# Side-chain recognition along a charged coiled-coil helix

A charged helix is a difficult surface to bind. It offers no deep pocket, and its acidic and basic side chains are already well solvated, so a partner must replace the interactions with water that it removes. The target here is a coiled coil domain-containing protein from Cyanophyceae, possibly a single domain of it. At the binding site, aspartate, glutamate, lysine and arginine are interspersed with alanines, and the binder, a 69-residue miniprotein, lays two helices against them.

Target sequence: MTTLSQKEAYQEKVQAEFDKLSARIDELRAKADLAKADAKIQYNNQLEELQVKQQAVQAKLTEFQESSASALEEVQAGLETVWKDLTVTFDNAVTAFNSDKS

Starting binder sequence: SRAALIARLKRYKSALKVYQQSEQNLKKILKAAKDDEGRYSIKRLIRRTAQRIRNYQRRIRRVKRKLAQ

Backbone model:
């Protein structure tokens, strides 16, 4: 009865957080474009990993939106897993970008 | 519900602020970029960010309208 309303609220929350993180990843991408050749290789590897995980979160958000009420808990758990993985990978990338800065 | 709309509005405003700051930061990075490939890439990111700003502004107006009902 209220499950559809809870589904929509949860999806909008995660989508907004994903959009905010994606903006920060775009800033890292722009910084990598300015980097010197040696640092660029490491930055591009980290950005590539982030892009794959962004795609995974987007796919799970779509799957969650299309899920029936009976599948919501399992799809939500999967979404939380890929979201946590993306945020951890992002934190590691920020640390790497900042530690390379002199 | 009204509470759900208020929470949604708060989330949208938070995302809008982040995108607006990101647009400003990307414009600063663009000024530092000298090579054509980097400048083109950063300009593309700025265009995408501007579209996301417009989308969130539209969503915010819709939610505000619903709250006023």
């Amino acid at each position: 009865m209220t499950t559809l309303s809870q589904k929509e609220a949860y999806q909008e929350k995660v989508q907004a957080e994903f959009d905010k993180l994606s903006a920060r990843i775009d800033e890292l991408r722009a910084k990598a474009d300015l980097a010197k050749a040696d640092a660029k290789i490491q930055y591009n590897n980290q950005l590539e990993e982030l892009q794959v995980k962004q795609q995974a979160v987007q796919a799970k958000l779509t799957e969650f939106q299309e899920s029936s009420a009976s599948a919501l808990e399992e799809v939500q758990a999967g979404l939380e897993t890929v979201w946590k993985d993306l945020t951890v990978t992002f934190d590691n990338a920020v640390t790497a970008f900042n530690s390379d800065k002199s | 519900s009204r509470a759900a709309l208020i929470a949604r509005l708060k989330r949208y405003k938070s995302a809008l602020k982040v995108y607006q700051q990101s647009e400003q930061n990307l414009k600063k990075i663009l000024k530092a970029a000298k090579d054509d490939e980097g400048r083109y890439s950063i300009k593309r990111l700025i265009r995408r960010t501007a579209q996301r700003i417009r989308n969130y502004q539209r969503r915010i107006r819709r939610v505000k309208r619903k709250l006023a009902q």

All structures and all changes in binding described here come from computation rather than experiment. Each step edits the parent sequence, meaning the best design up to that point, and is compared with it.

## The polar face from D19 to E27 of the target

Step 1 makes the edit Y56F in the binder's second helix, where the tyrosine lies against target D19 and hydrogen-bonds to it. In terms of predicted binding, this is a step backward from the parent sequence. The variant cannot be placed on the target with confidence. Phenylalanine keeps the ring and lacks only the hydroxyl, which suggests that the aspartate needs a hydrogen-bond donor beside it.

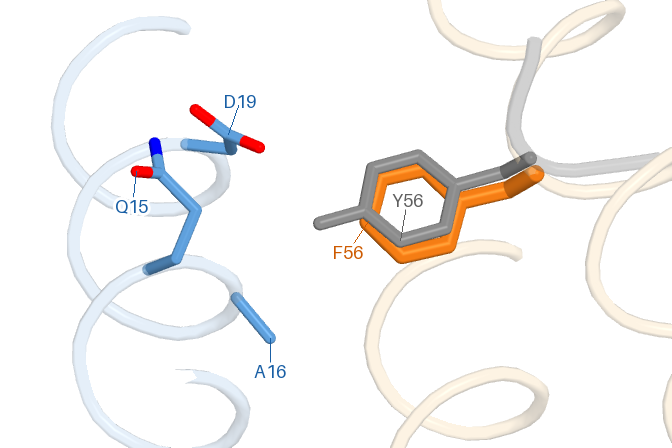
Y56F is shown near target Q15, A16 and D19, with the old side chain in gray, the new one in orange and the target's residues in blue. The close-ups each come from a single predicted structure, whose polar contacts are dashed; the text counts only contacts that most of the models share.

Step 2, A15F, replaces an alanine of the first helix that rests on target K20. The edit is a large predicted loss for binding, and no reliable arrangement of the complex emerges. A methyl group lets two helices approach closely, and there is probably no room between them for a phenyl ring.

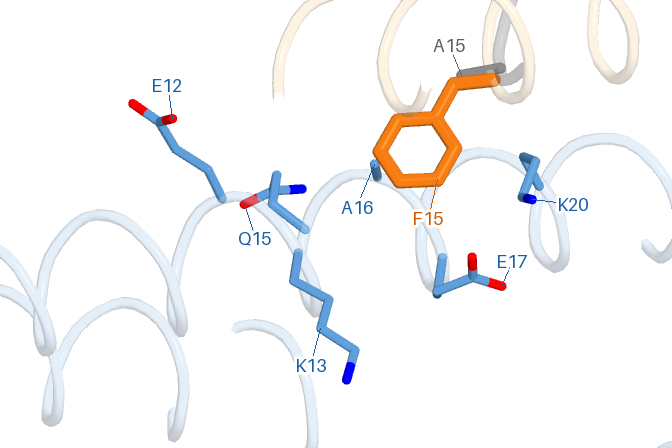
A15F, with the variant laid onto the earlier design's pose, is shown among target E12, K13, A16 and K20.

Step 3 introduces S22H at a binder serine that hydrogen-bonds to target E27. Between variant and parent sequence, the computed advantage lies heavily with the parent. The position of the edited binder is uncertain. Histidine can also donate a hydrogen bond, but its ring is likely too bulky for a space that suits a short hydroxyl side chain.

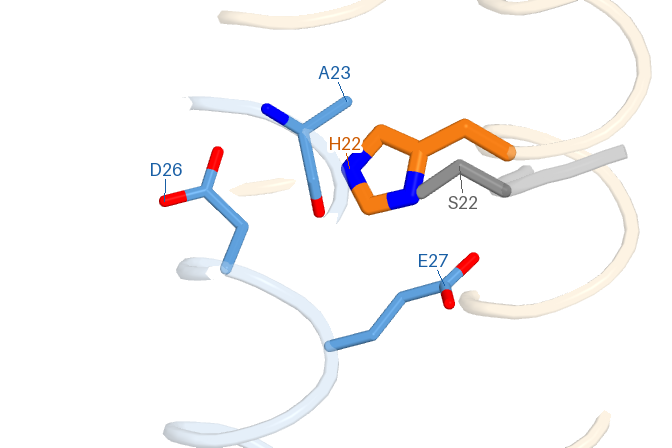
Binder edit S22H is shown beside target A23, D26 and E27.

Step 4, V18A, shortens a first-helix valine that packs against target K20. For predicted binding, it is a large improvement over the parent sequence and is carried forward. The alanine still touches K20, while binder R11 gains a salt bridge to target E12. The local contacts do little to explain so large an effect. One possibility is that valine, which branches at its β-carbon, sits less comfortably in this helix than alanine does.

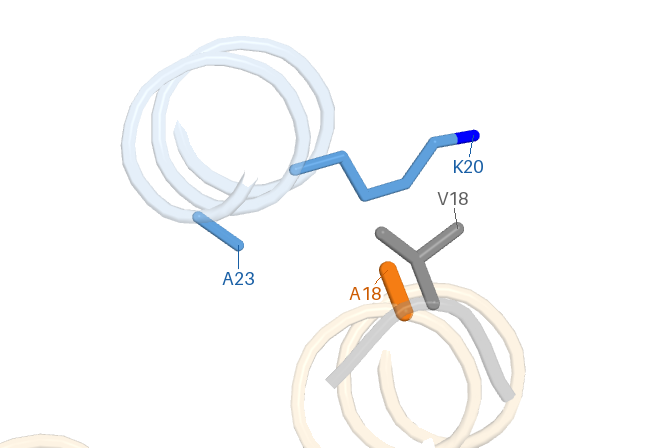
V18A is shown with target K20 and A23.

## The nonpolar patch at A30 and the central contacts

Step 5 makes I42V in the second helix, where the isoleucine covers target A30 and D33. The edit is a computed loss for binding. Valine keeps A30 but meets L34 in place of D33, and new packing appears between binder A33 and target L34 and between binder S41 and target D33. These additions do not compensate, perhaps because the shorter side chain fills the space over A30 less completely.

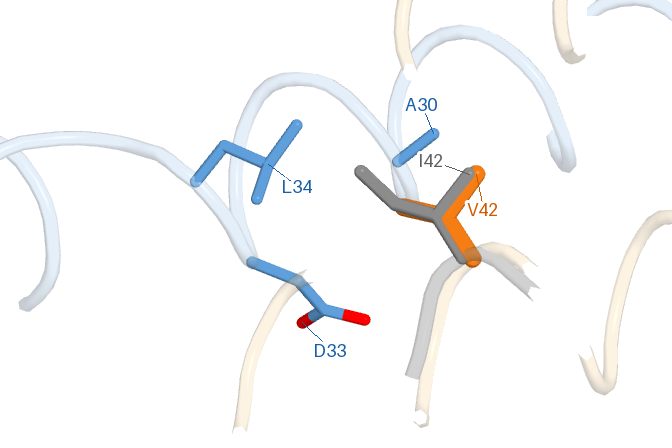
I42V is shown against target A30, D33 and L34.

Step 6 combines A18T and R52I. Binder A18 lies on target K20, whereas R52, in the second helix, has no persistent partner on the target. The predicted comparison strongly favors the parent sequence, and the variant finds no well-defined binding mode. Threonine restores β-branching at position 18, and isoleucine removes a positive charge from a binder facing many acidic groups. Either could be responsible, since the edits are made together.

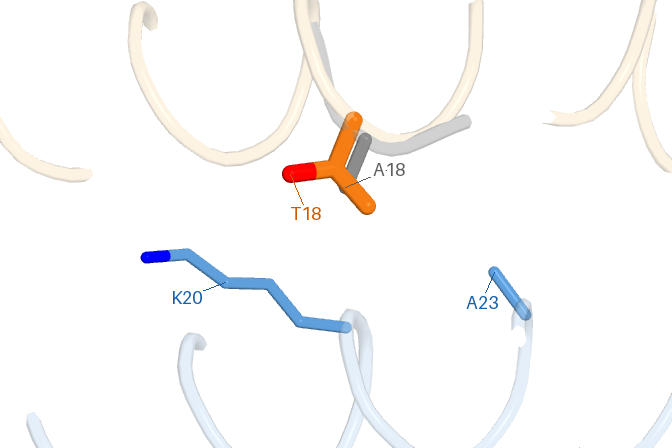
A18T is shown next to target K20 and A23.

Step 7, Y56W, again replaces the tyrosine that hydrogen-bonds to target D19. In terms of modelled binding, it falls far behind the parent sequence. The complex is no longer predicted with confidence. Tryptophan does carry a donor, but at a different place on a larger ring system. Together with Y56F, this suggests that D19 is best served by the particular reach and direction of the tyrosine hydroxyl.

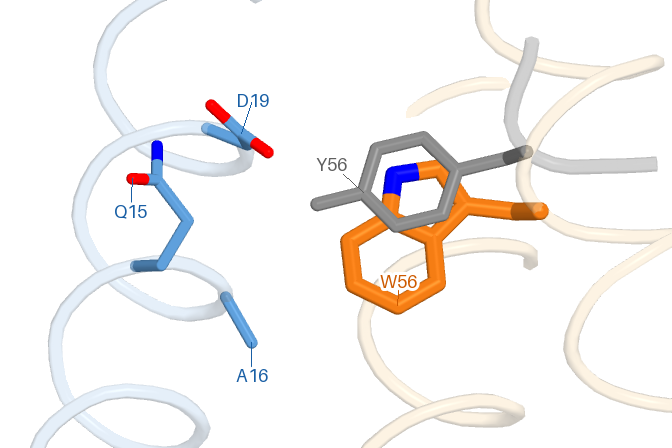
Y56W is shown with target Q15, A16 and D19.

Step 8 makes L45I at a second-helix leucine that spans target D26, R29 and A30. The edit is predicted to be binding-neutral, so leucine stays. Isoleucine touches the same residues. The methyl of A30 and the aliphatic portions of its charged neighbors apparently accept either shape of a hydrocarbon side chain this size.

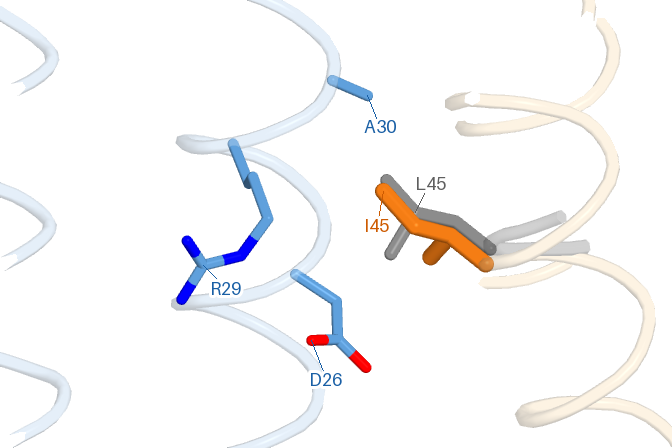
L45I is shown over target D26, R29 and A30.

Step 9, Y19N, alters a first-helix tyrosine that packs on target D19 and A23 and hydrogen-bonds to the backbone of D19. Here the computed advantage goes to the variant, which becomes the parent sequence. Asparagine keeps the backbone hydrogen bond and gives up the packing. Binder R52 now lies against target S22 and forms a salt bridge with target D26, so removing the ring may give the arginine access to the surface.

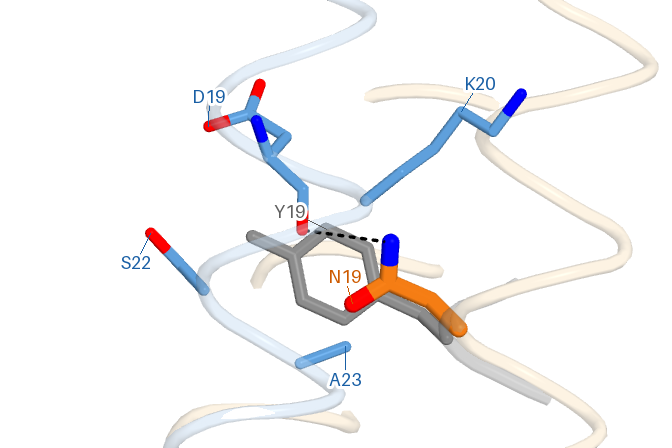
Binder edit Y19N is shown with target D19, K20, S22 and A23.

## The flanks of the interface

Step 10 introduces A4L near the binder's amino terminus, where the alanine makes no lasting contact with the target. In predicted binding, it is neither a gain nor a loss relative to the parent sequence, and it is not kept. Leucine reaches target M1, but a chain end is often mobile and probably offers little to grip.

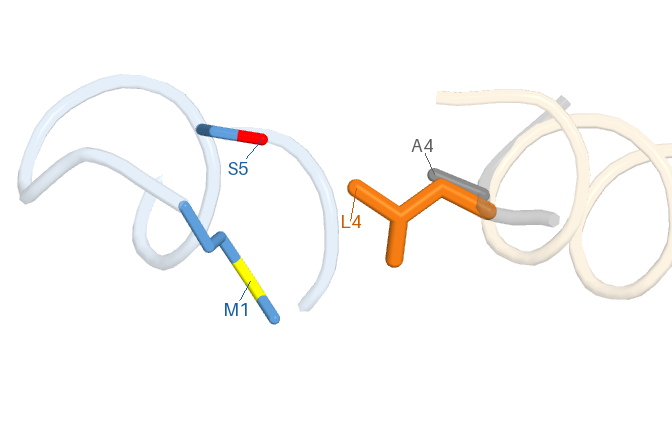
A4L is shown near target M1 and S5.

Step 11, A18L, enlarges the binder alanine that contacts target K20. The edit is computed to be neutral for binding, and alanine remains. Leucine also packs on K20, while binder N19 loses its hydrogen bond to the target backbone. Size alone therefore seems unlikely to account for the behavior of position 18. Alanine and leucine both favor helices and lack the β-branch of valine and threonine, which may be the relevant distinction.

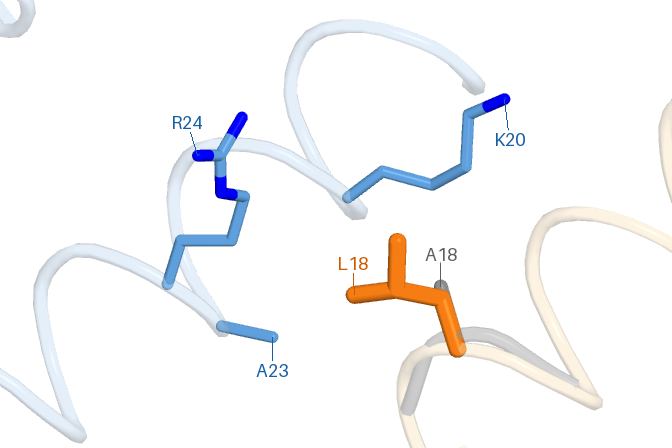
A18L is shown with target K20, A23 and R24.

Step 12 makes R11Q in the first helix, where the arginine lies along target K13. Variant and parent sequence tie in predicted binding, and the parent stands. Glutamine preserves the K13 contact, although binder R8 no longer packs on target E12. A positive charge seems dispensable at position 11, consistent with a contact made through the hydrocarbon part of the side chain.

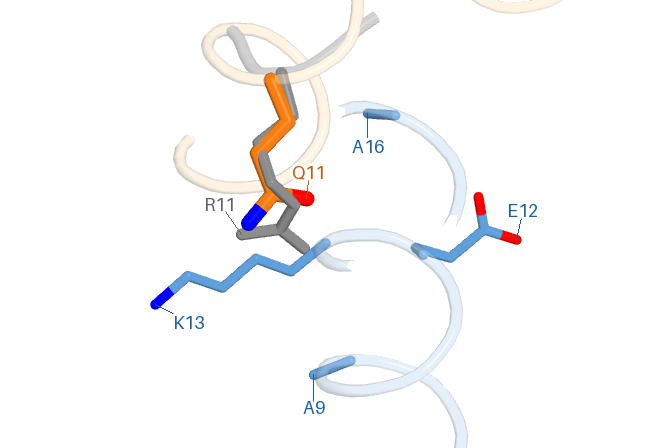
R11Q is shown alongside target A9, E12, K13 and A16.

Step 13, R52Q, replaces the binder arginine that now packs on target D19 and S22 and pairs with D26. In terms of modelled binding, the variant is level with the parent sequence and is set aside. Glutamine hydrogen-bonds to target D19, and binder N19 loses its bond to that residue's backbone. The new interaction may offset the lost ones, and the salt bridge is unlikely to be the whole explanation for step 9.

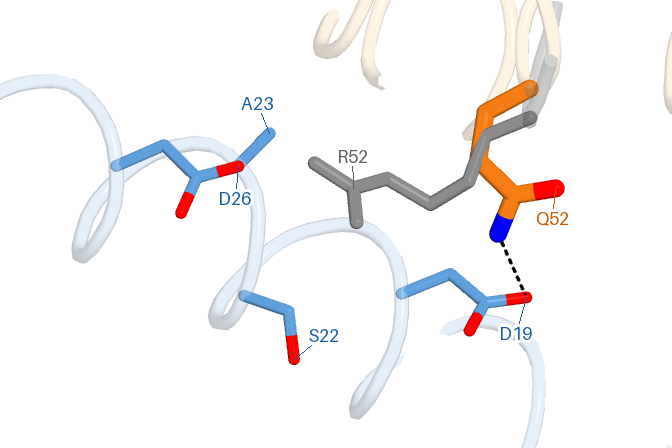
R52Q is shown with target D19, S22, A23 and D26.

## The two ends of the site

Step 14 makes A32R toward the end of the first helix, where the alanine only grazes target L34. The edit is binding-neutral in the prediction and is not adopted. Arginine packs more fully on L34, but a flexible, charged side chain at this edge probably shields too little of the leucine to matter.

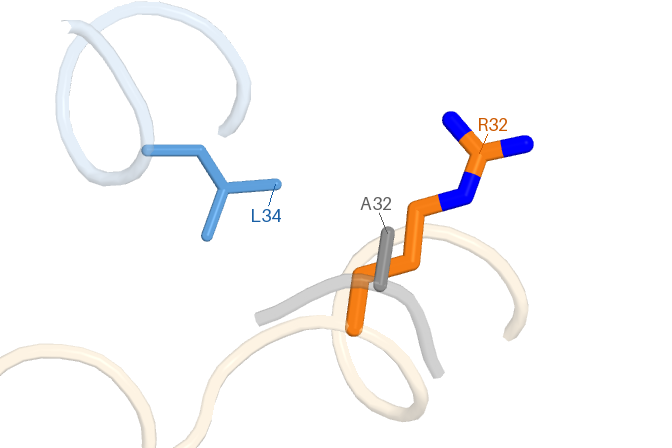
A32R is shown beside target L34.

Step 15 pairs R11I with S41H. Binder R11 rests on target K13, and at the opposite end of the site binder S41 hydrogen-bonds to target D33. Against the parent sequence, the predicted advantage is the variant's, and both edits are carried forward. Isoleucine maintains the K13 contact, histidine keeps the hydrogen bond to D33 and also packs against it, and binder N19 loses its bond to the target backbone. Removing a like charge beside K13 and covering more of D33 are both plausible benefits, though the neutral R11Q result argues against charge removal alone. Neither edit can be credited separately.

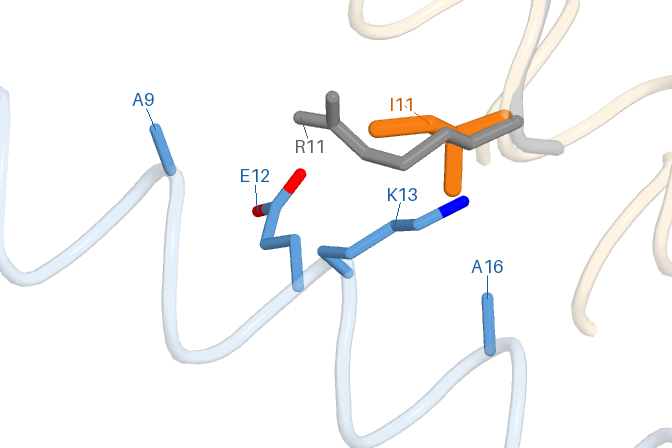
R11I is shown with target A9, E12, K13 and A16.

Step 16, R8F, changes a first-helix arginine that only brushes target E8 and E12. For computed binding, it is neither better nor worse than the parent sequence, which is retained. Phenylalanine packs on target E8, A9 and E12, and binder R59 gains a salt bridge to E12. The added contact may bring no net benefit because an aromatic ring is a poor replacement for water around glutamates.

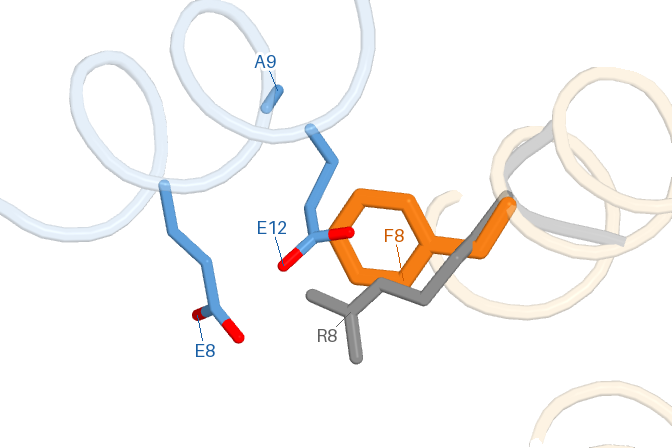
R8F is shown against target E8, A9 and E12.

## What the target asks of a binder

The best design overall is the variant from step 15, which carries R11I, V18A, Y19N and S41H. It is predicted to bind far better than the starting design, and its interface is modelled with confidence.

Final binder sequence: SRAALIARLKIYKSALKANQQSEQNLKKILKAAKDDEGRYHIKRLIRRTAQRIRNYQRRIRRVKRKLAQ

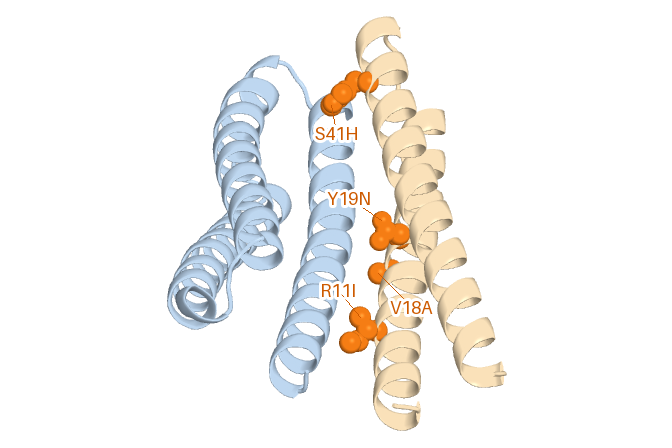
The whole final complex is shown with the target in pale blue, the binder in pale orange and the side chains that differ from the start as orange spheres.

The predictions favor small side chains where the first helix runs closest to the target: alanine at binder position 15, against target A16 and K20, and serine at 22, hydrogen-bonded to target E27. Position 18, beside K20, does well with alanine or leucine, and position 19 does better with asparagine than with tyrosine. In the second helix, the favored residues are tyrosine at 56 for target D19, isoleucine at 42 and leucine or isoleucine at 45 around target A30, and arginine or glutamine at 52. Isoleucine at 11 and histidine at 41, facing target K13 and D33, are favored as a pair.

Other binder residues contribute to the modelled interface but are untested by edits. Y12 and S14 hydrogen-bond to target E12 and K20, respectively, N25 and L26 meet E27, I29 covers A30, K31 and L34, and R48 pairs with D26 despite the like charge of nearby R29.

The predictions argue against a bulky ring at binder position 15 or 22, another aromatic residue at 56, shortening position 42 and, more tentatively, β-branching at 18. Larger contacts at the margins, through positions 4, 8 and 32, bring no expected gain. This surface appears to reward close fit and well-placed hydrogen-bond donors more than additional contact area.